Target, a UPF0033 domain-containing protein from Sphingomonadaceae (possibly one domain of it): MFVIDARGQPCPWPAVRLARALREAHPMIEIMADDPAAERELTAVAVAAGATIMRLPGELSLLFHVVAPGVVNTSFTPNG

Starting antibody Fv: VH: EVQLVESGGGLVQPGGSLRLSCAASGFTISDRPIHWVRQAPGKGLEWVGLIHTLIGVIIYDPKFQDRATISADNSKNTAYLQMNSLRAEDTAVYYCARLLLNKLRYWGQGTLVTVSS VL: DIQMTQSPSSLSASVGDRVTITCRASRDINNYLNWYQQKPGKAPKVLIYYTDKLAEGVPSRFSGSGSGTDYTLTISSLQPEDFATYYCLQAYDGLYTFGQGTKVEIK

Predicted structure:
Amino acid sequence: MFVIDARGQPCPWPAVRLARALREAHPMIEIMADDPAAERELTAVAVAAGATIMRLPGELSLLFHVVAPGVVNTSFTPNG
Amino acid sequence: EVQLVESGGGLVQPGGSLRLSCAASGFTISDRPIHWVRQAPGKGLEWVGLIHTLIGVIIYDPKFQDRATISADNSKNTAYLQMNSLRAEDTAVYYCARLLLNKLRYWGQGTLVTVSS
Amino acid sequence: DIQMTQSPSSLSASVGDRVTITCRASRDINNYLNWYQQKPGKAPKVLIYYTDKLAEGVPSRFSGSGSGTDYTLTISSLQPEDFATYYCLQAYDGLYTFGQGTKVEIK
């Protein structure tokens, strides 16, 4: 997984780094940030690129996983 | 207290199949990717694959992709590894582990699979 | 796919020795290299992540360095509890590959 540790970086820098990683075709990206506006800006970058972004709970910093468009190794269904 | 507990190991014949379980407590398995790693007796660590249930992604090491199936049951807070067409070289301790910041910080105790006639 | 070549396969050392273990990747992994310690009968424990960052609770005698394809774990003064097997893990770009391991034994 390609990791972007953007803690201590104010906006727009977390979003700039995510946009670059998506242009470089990294299939799965983990990004951490602590700027309060980062969630909105990272979401906008992911949506514009057709990528999926999810915030992961349970951390003091903002933690996100981003999957580039077209990355599917196998079909997944949450199994009951 | 994050815990991972593997189970379902045991003796199996060549050509057989086995499903291993990774029961999580102290966190919800949808919150983090779960990895499977194995280790043959006296040998090194071997990454098998991962499942990220929140995003719906499963990734395998190519050497296992034809024979391994990783899945999860969120209602049981449990991930699974199914191995098919088992051979003697599949004899190993199988671990599950949780990823954070691209490091495998939390590991289970492992479950032993023995493939023997 | 990225192959990892770890060396040496084993070494013998005394308490207080400086120990150096290397990993080489088959291509550039951009510092996405972790180091693990494993003692017999136990699960691995992360020591170093992203080339040179110490995991929580890891003693400062452990350090990592490297870039590109070549990476090094150093133990500056070997302690009795450091006799173990060490693994590198490349964690670049959606696939994960362990090195073969280095067994550090008492001399």

The site comprised the target's N-terminus (M1 to V3), the loop around H26, strand residues including E30, M54, H65 and V67, and the loop from L56 to E59. Target residues carry no prefix, H: and L: mark the antibody's heavy and light chains, and numbering is sequential along each chain. All structures and effects came from computation, and none was measured. Each round modified the reference, the best design up to that point.

When H:G56→E and L:Y96→K were introduced in round 1, the predicted verdict for binding was impairment. H:G56 in CDR-H2 had grazed F76, and L:Y96 in CDR-L3 had hydrogen-bonded to the M1 backbone. The variant could not be placed reliably, so the cost of either new charge remained unknown.

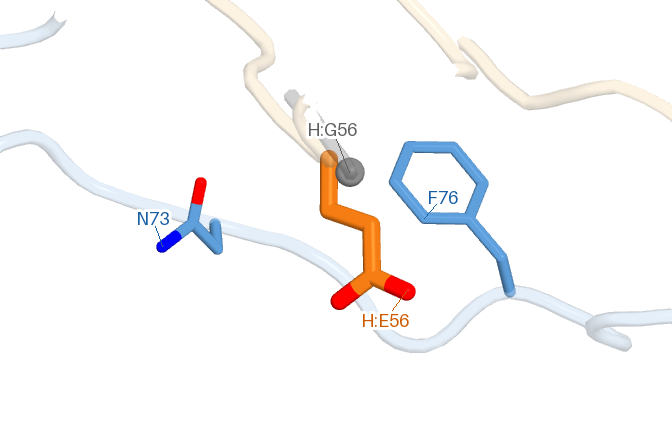
H:G56→E near N73 and F76, with the old side chain in gray, the new one in orange and target residues in blue. The close-ups each come from a single predicted structure, whose polar contacts are dashed; the text follows the consensus of the predictions, so the two can differ.

Computed for H:D31→N with H:N102→G in round 2 was weaker binding. H:D31 in CDR-H1 had rested against P57, while H:N102 in CDR-H3 had touched M1 and V3 and hydrogen-bonded to M1 and E30. No dependable model emerged, but glycine would remove those side-chain contacts and could loosen the loop.

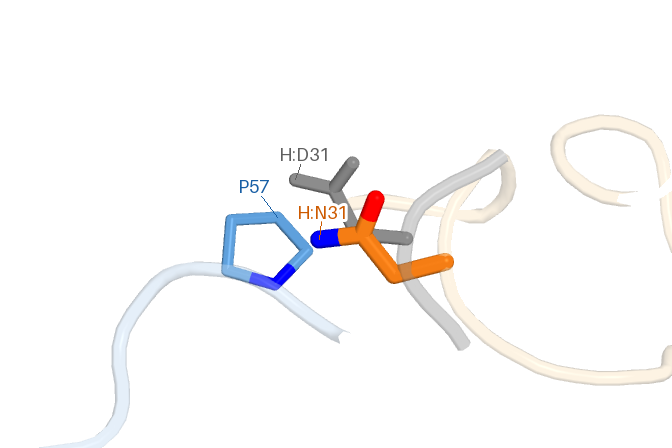
H:D31→N beside P57.

As a result of H:I55→M and H:L101→R in round 3, predicted affinity was gained. The longer, flexible methionine in CDR-H2 kept the contacts with M54, H65 and V67 and also reached T52 and I53. The arginine in CDR-H3 gave up leucine's contact with M32 and lay near the like-charged R7. Elsewhere, H:L50 met M28, and H:R32 lost its hydrogen bond to P57. Broader coverage of the strands was a plausible, though unisolated, cause. Both substitutions entered the reference.

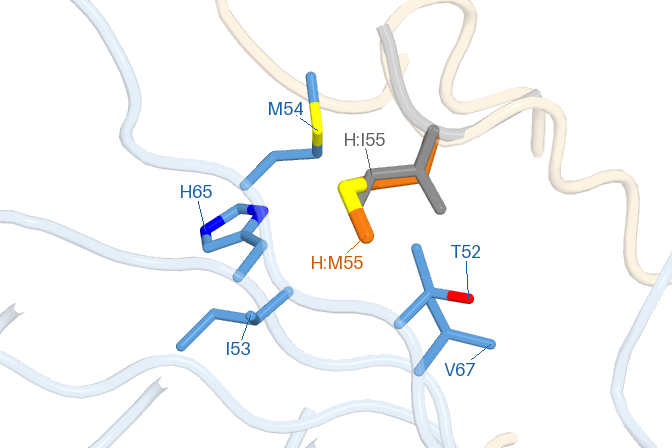
H:I55→M with T52, I53, M54, H65 and V67.

With H:D31→N and H:R32→A in round 4, the modelled verdict was severe impairment, and the complex was uncertain. H:D31 had only brushed L56 and P57, whereas H:R32 had lain against L56 and formed a salt bridge with E59. Alanine could do neither job well, making it the likelier culprit.

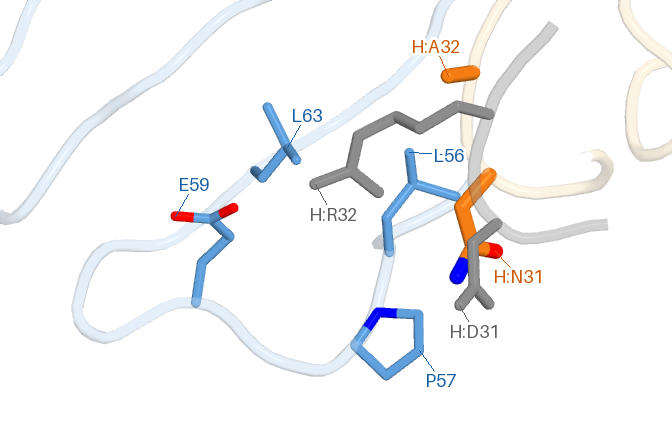
H:R32→A and H:D31→N with L56, P57, E59 and L63.

For H:V57→A, H:I59→T and H:R101→Y in round 5, the computation gave much weaker binding. H:V57 had contacted V67, and H:I59 had skimmed V71. Removing the charge near R7 did not rescue a variant that also trimmed two hydrophobic CDR-H2 side chains, and no reliable structure was available to apportion the loss.

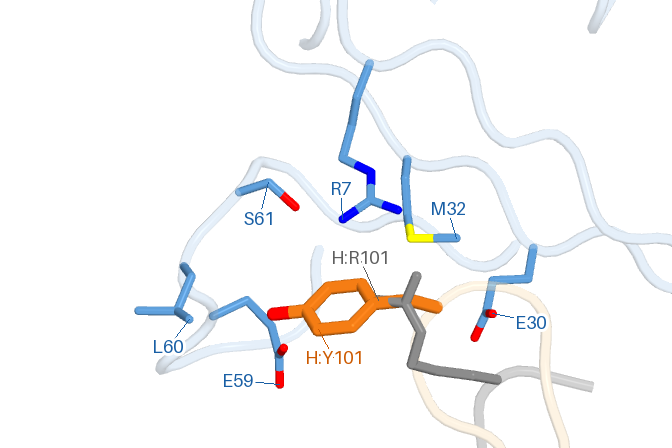
H:R101→Y with R7, E30, M32, E59, L60 and S61.

Following L:Y32→K and L:Y96→N in round 6, predicted affinity was lost. L:Y32 in CDR-L1 had lain against F2 and hydrogen-bonded to the V3 backbone, and L:Y96 had bonded to M1. Replacing both may have weakened the hold on the N-terminus, although the new arrangement was unresolved.

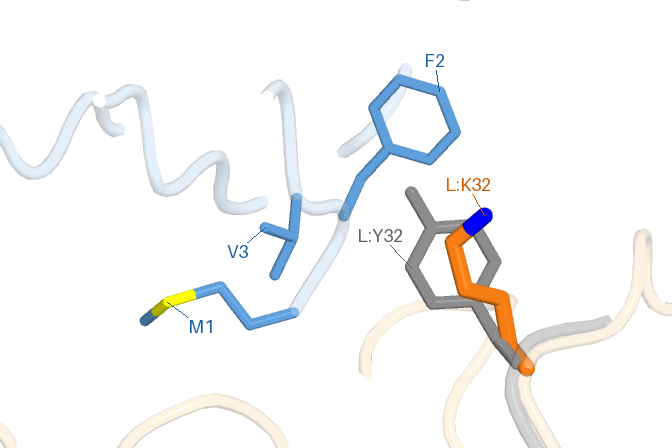
L:Y32→K with M1, F2 and V3.

When H:M55→I and L:G94→L were introduced in round 7, the computed verdict was impairment. Leucine in CDR-L3 contacted P27 and M28, where glycine had scarcely reached P27, but the restored isoleucine gave up T52 and I53. H:R32 regained its bond to P57, while H:L50 lost M28, H:L54 lost L56 and L:Y96 lost M1. This was consistent with a preference for methionine at H:55, without proving it.

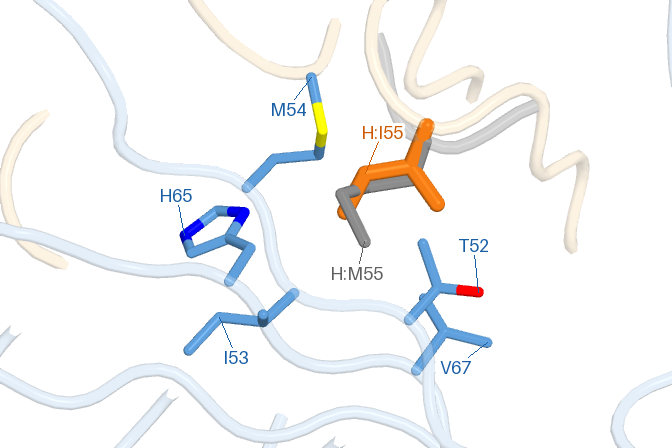
H:M55→I with T52, I53, M54, H65 and V67.

Computed for H:D31→V, H:P33→N and H:G56→L in round 8 was far weaker binding, with no trustworthy placement. H:P33 had sat against H65, and the other two had made only glancing contacts, H:G56 with N73, T74 and F76. Replacing a proline and a glycine together may have disturbed the shapes of CDR-H1 and CDR-H2.

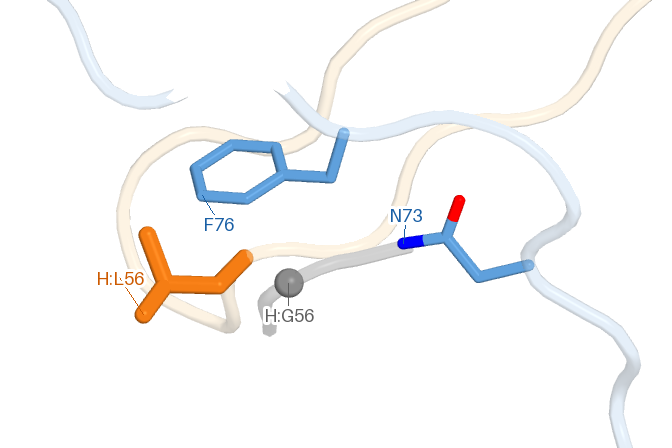
H:G56→L near N73 and F76.

As a result of H:K103→Y and L:Y50→I in round 9, predicted affinity rose greatly. Neither position, in CDR-H3 and CDR-L2 respectively, touched the target consistently before or after. However, H:R101 now formed a salt bridge with E30 and lay against E30 and V3, while H:N102 lost V3. The benefit was therefore probably indirect, with altered neighbours letting the arginine reach an acidic partner. Both substitutions were carried forward.

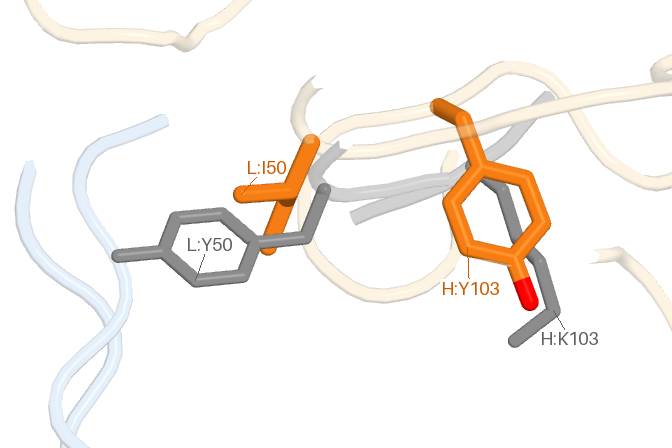
H:K103→Y and L:Y50→I, with no target residue close enough to be drawn.

With H:L50→F, H:I59→V and L:Y96→S in round 10, the predicted verdict was impairment. Phenylalanine merely preserved leucine's contact with M28, valine lost a faint contact with the same residue, and serine lost the hydrogen bond to M1. The two shortened side chains apparently gave up contacts for which the larger ring offered no compensation.

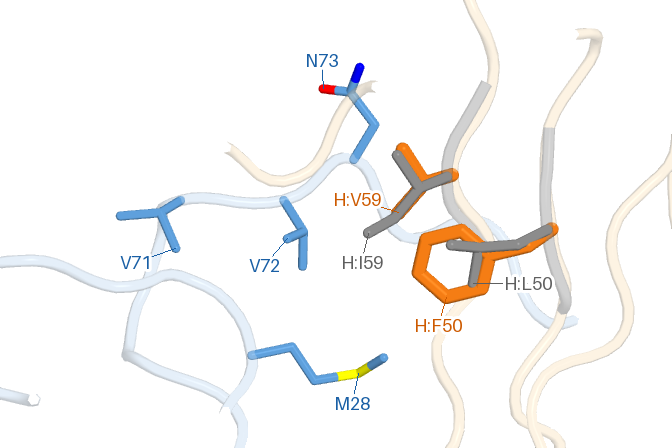
H:L50→F and H:I59→V with M28, V71, V72 and N73.

For H:P33→M and H:V57→M in round 11, modelled binding was much weaker. H:M33 contacted M1 and M28 in place of H65, and H:M57 reached beyond V67 to T74 and F76. The antibody shifted, gaining backbone hydrogen bonds to S75 and T77 and a contact with H26, but H:M55 lost I53 and H65, and H:R32 lost L56. The added bulk seemed to buy new contacts by displacing more useful ones.

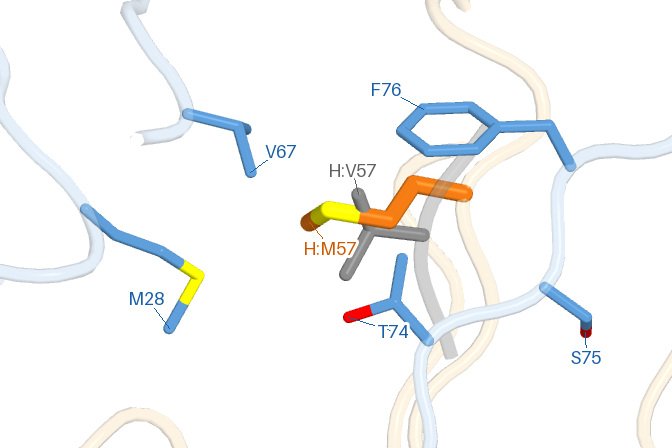
H:V57→M with M28, V67, T74, S75 and F76.

Following H:V57→L, L:Y32→N and L:G94→I in round 12, predicted affinity was gained. H:L57 contacted N73 instead of V67, and L:I94 reached the hydrophobic M28 and V71. L:N32 only grazed M1 and F2, without tyrosine's bond to V3. New hydrogen bonds joined the H:I58 backbone to N73 and L:N30 to H26, while H:M55 lost I53, L:Y92 lost H26 and L:Y96 lost M1. The new packing and bonds presumably outweighed these losses, and all three substitutions were kept.

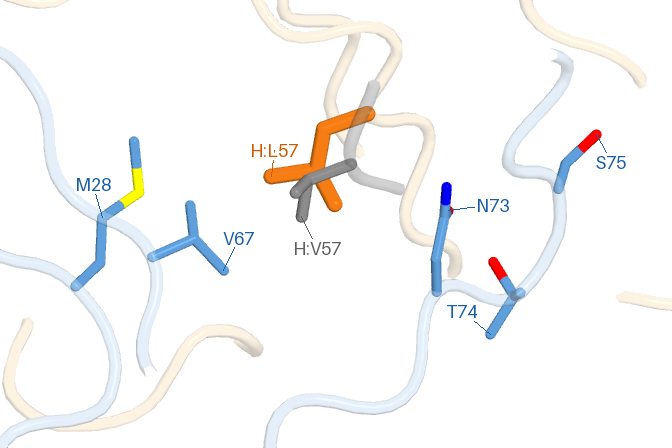
H:V57→L with M28, V67, N73, T74 and S75.

When L:N30→T and L:N32→Q were introduced in round 13, the computed verdict was improvement. Threonine stayed against H26 but dropped the hydrogen bond. Glutamine, one methylene longer than asparagine, lay against F2 and hydrogen-bonded to the M1 and F2 backbone. That extra reach offered the simplest explanation, and the pair joined the reference.

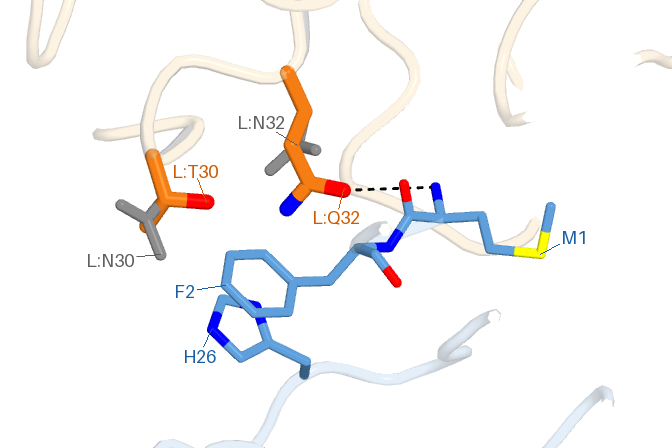
L:N32→Q and L:N30→T with M1, F2 and H26.

Computed for H:I51→L with H:G56→D in round 14 was essentially unaltered binding. H:51 made no lasting target contact with either side chain. H:D56 formed a backbone hydrogen bond to N73, where glycine had brushed S75. Glycine was thus apparently dispensable here, but the reference was retained.

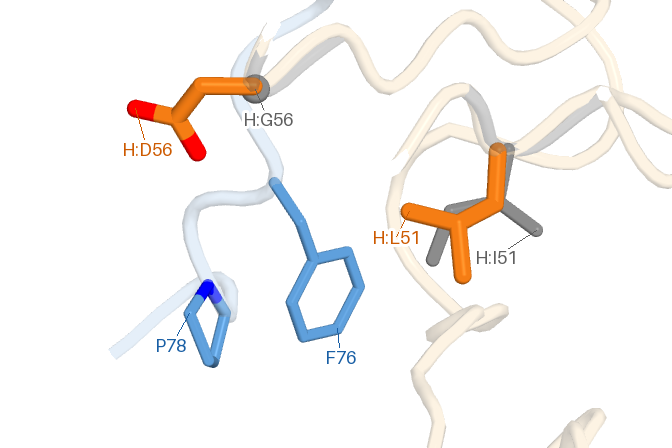
H:G56→D and H:I51→L with F76 and P78.

As a result of H:L57→I and L:Y92→F in round 15, predicted affinity was neither appreciably gained nor lost. Isoleucine firmed up what had become a marginal contact with V67, and phenylalanine added H26 to the existing contact with P27. The tyrosine hydroxyl seemed unnecessary, and neither conservative substitution was adopted.

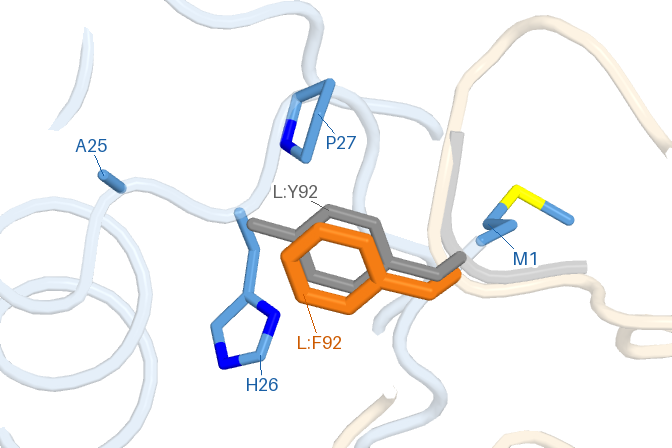
L:Y92→F with M1, A25, H26 and P27.

With H:P33→Q and H:N102→Y in round 16, the modelled verdict was impairment. Glutamine left H65 for M28, and tyrosine retained only V3 of asparagine's two partners, M1 and V3. L:I94 gained P27, but H:R32 lost its bond to P57, H:R101 lost V3 and L:T30 lost H26. The larger side chains may have unsettled the fit across several loops.

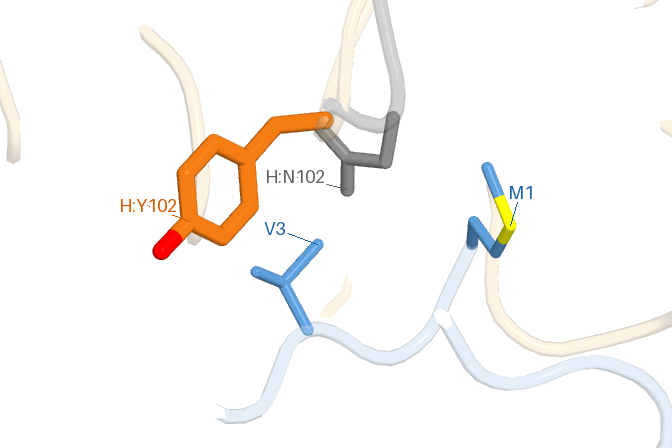
H:N102→Y with M1 and V3.

For H:L54→Q and H:I58→Q in round 17, computed binding was about the same. H:Q54 kept the contact with L56 and added P57, while the backbone at H:58 bonded to N73 instead of T74. Polar residues appeared acceptable at both positions, perhaps because H:58 bonded through its main chain. The reference stood.

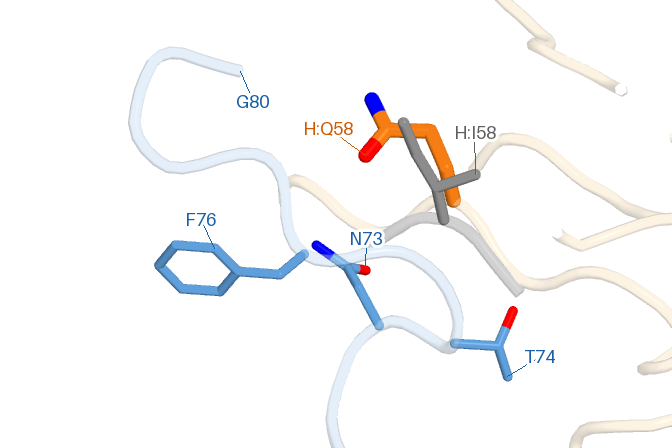
H:I58→Q with N73, T74, F76 and G80.

Following H:P33→H, H:M55→Y and L:Y92→M in round 18, predicted affinity fell sharply. H:P33 had contacted H65, H:M55 had spanned T52, M54 and H65 to V67, and L:Y92 had rested on P27. No credible complex was obtained. Rigid rings may have fitted poorly against the strands, but no substitution could be singled out.

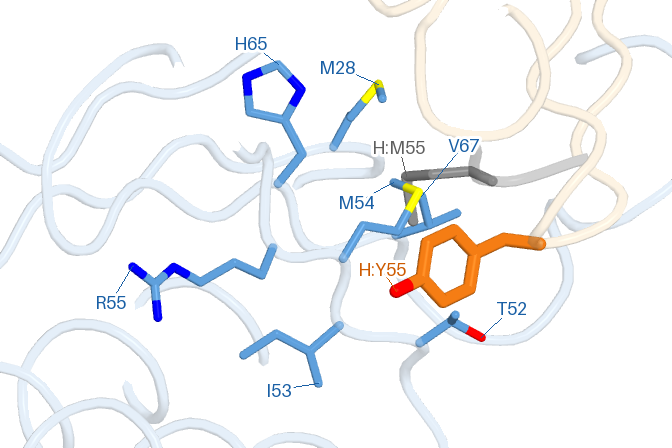
H:M55→Y with M28, T52, I53, M54, R55, H65 and V67.

The best design overall came from round 13. It had a confidently modelled interface and far better predicted binding than the start, and it carried H:I55→M, H:V57→L, H:L101→R, H:K103→Y, L:N30→T, L:Y32→Q, L:Y50→I and L:G94→I.

Final sequence: VH: EVQLVESGGGLVQPGGSLRLSCAASGFTISDRPIHWVRQAPGKGLEWVGLIHTLMGLIIYDPKFQDRATISADNSKNTAYLQMNSLRAEDTAVYYCARLLRNYLRYWGQGTLVTVSS VL: DIQMTQSPSSLSASVGDRVTITCRASRDITNQLNWYQQKPGKAPKVLIYITDKLAEGVPSRFSGSGSGTDYTLTISSLQPEDFATYYCLQAYDILYTFGQGTKVEIK

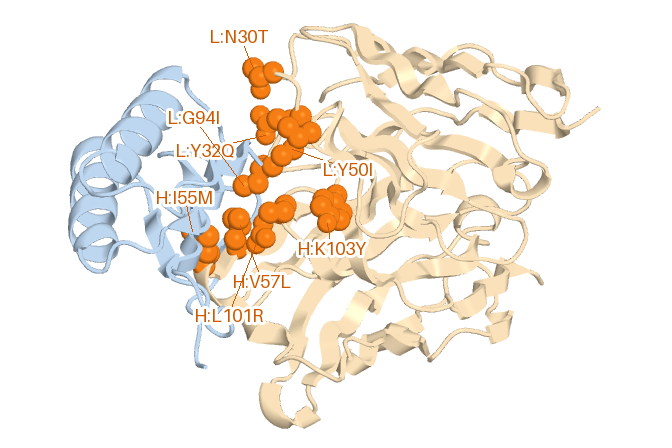
The final complex, with the target in pale blue, the antibody in pale orange and side chains differing from the start as orange spheres.

Because substitutions were always combined, the preferences at individual positions remained inferences. The predictions favored a flexible hydrophobic side chain at H:55 across T52, M54 and H65 to V67, with H:P33 and a hydrogen bond from H:H52 also engaging H65. They favored arginines at H:32 and H:101 to pair with E59 and E30, the latter accompanied by H:Y103 and L:I50, which ultimately touched V3. At the N-terminus, the preferred arrangement combined a long, neutral amide at L:32, a backbone hydrogen bond from L:A91, and H:L99 and H:N102 against M1. A branched hydrophobic residue at L:94 covered M28 and V71, and an aromatic ring at L:92 covered P27.

H:51, H:54, H:56 and H:58 tolerated some change without predicted benefit. The predictions disfavored every variant that replaced H:P33, H:R32, H:N102 or L:Y96, as well as those with alanine or methionine at H:57, and they did not reward added contacts that came with a displaced interface.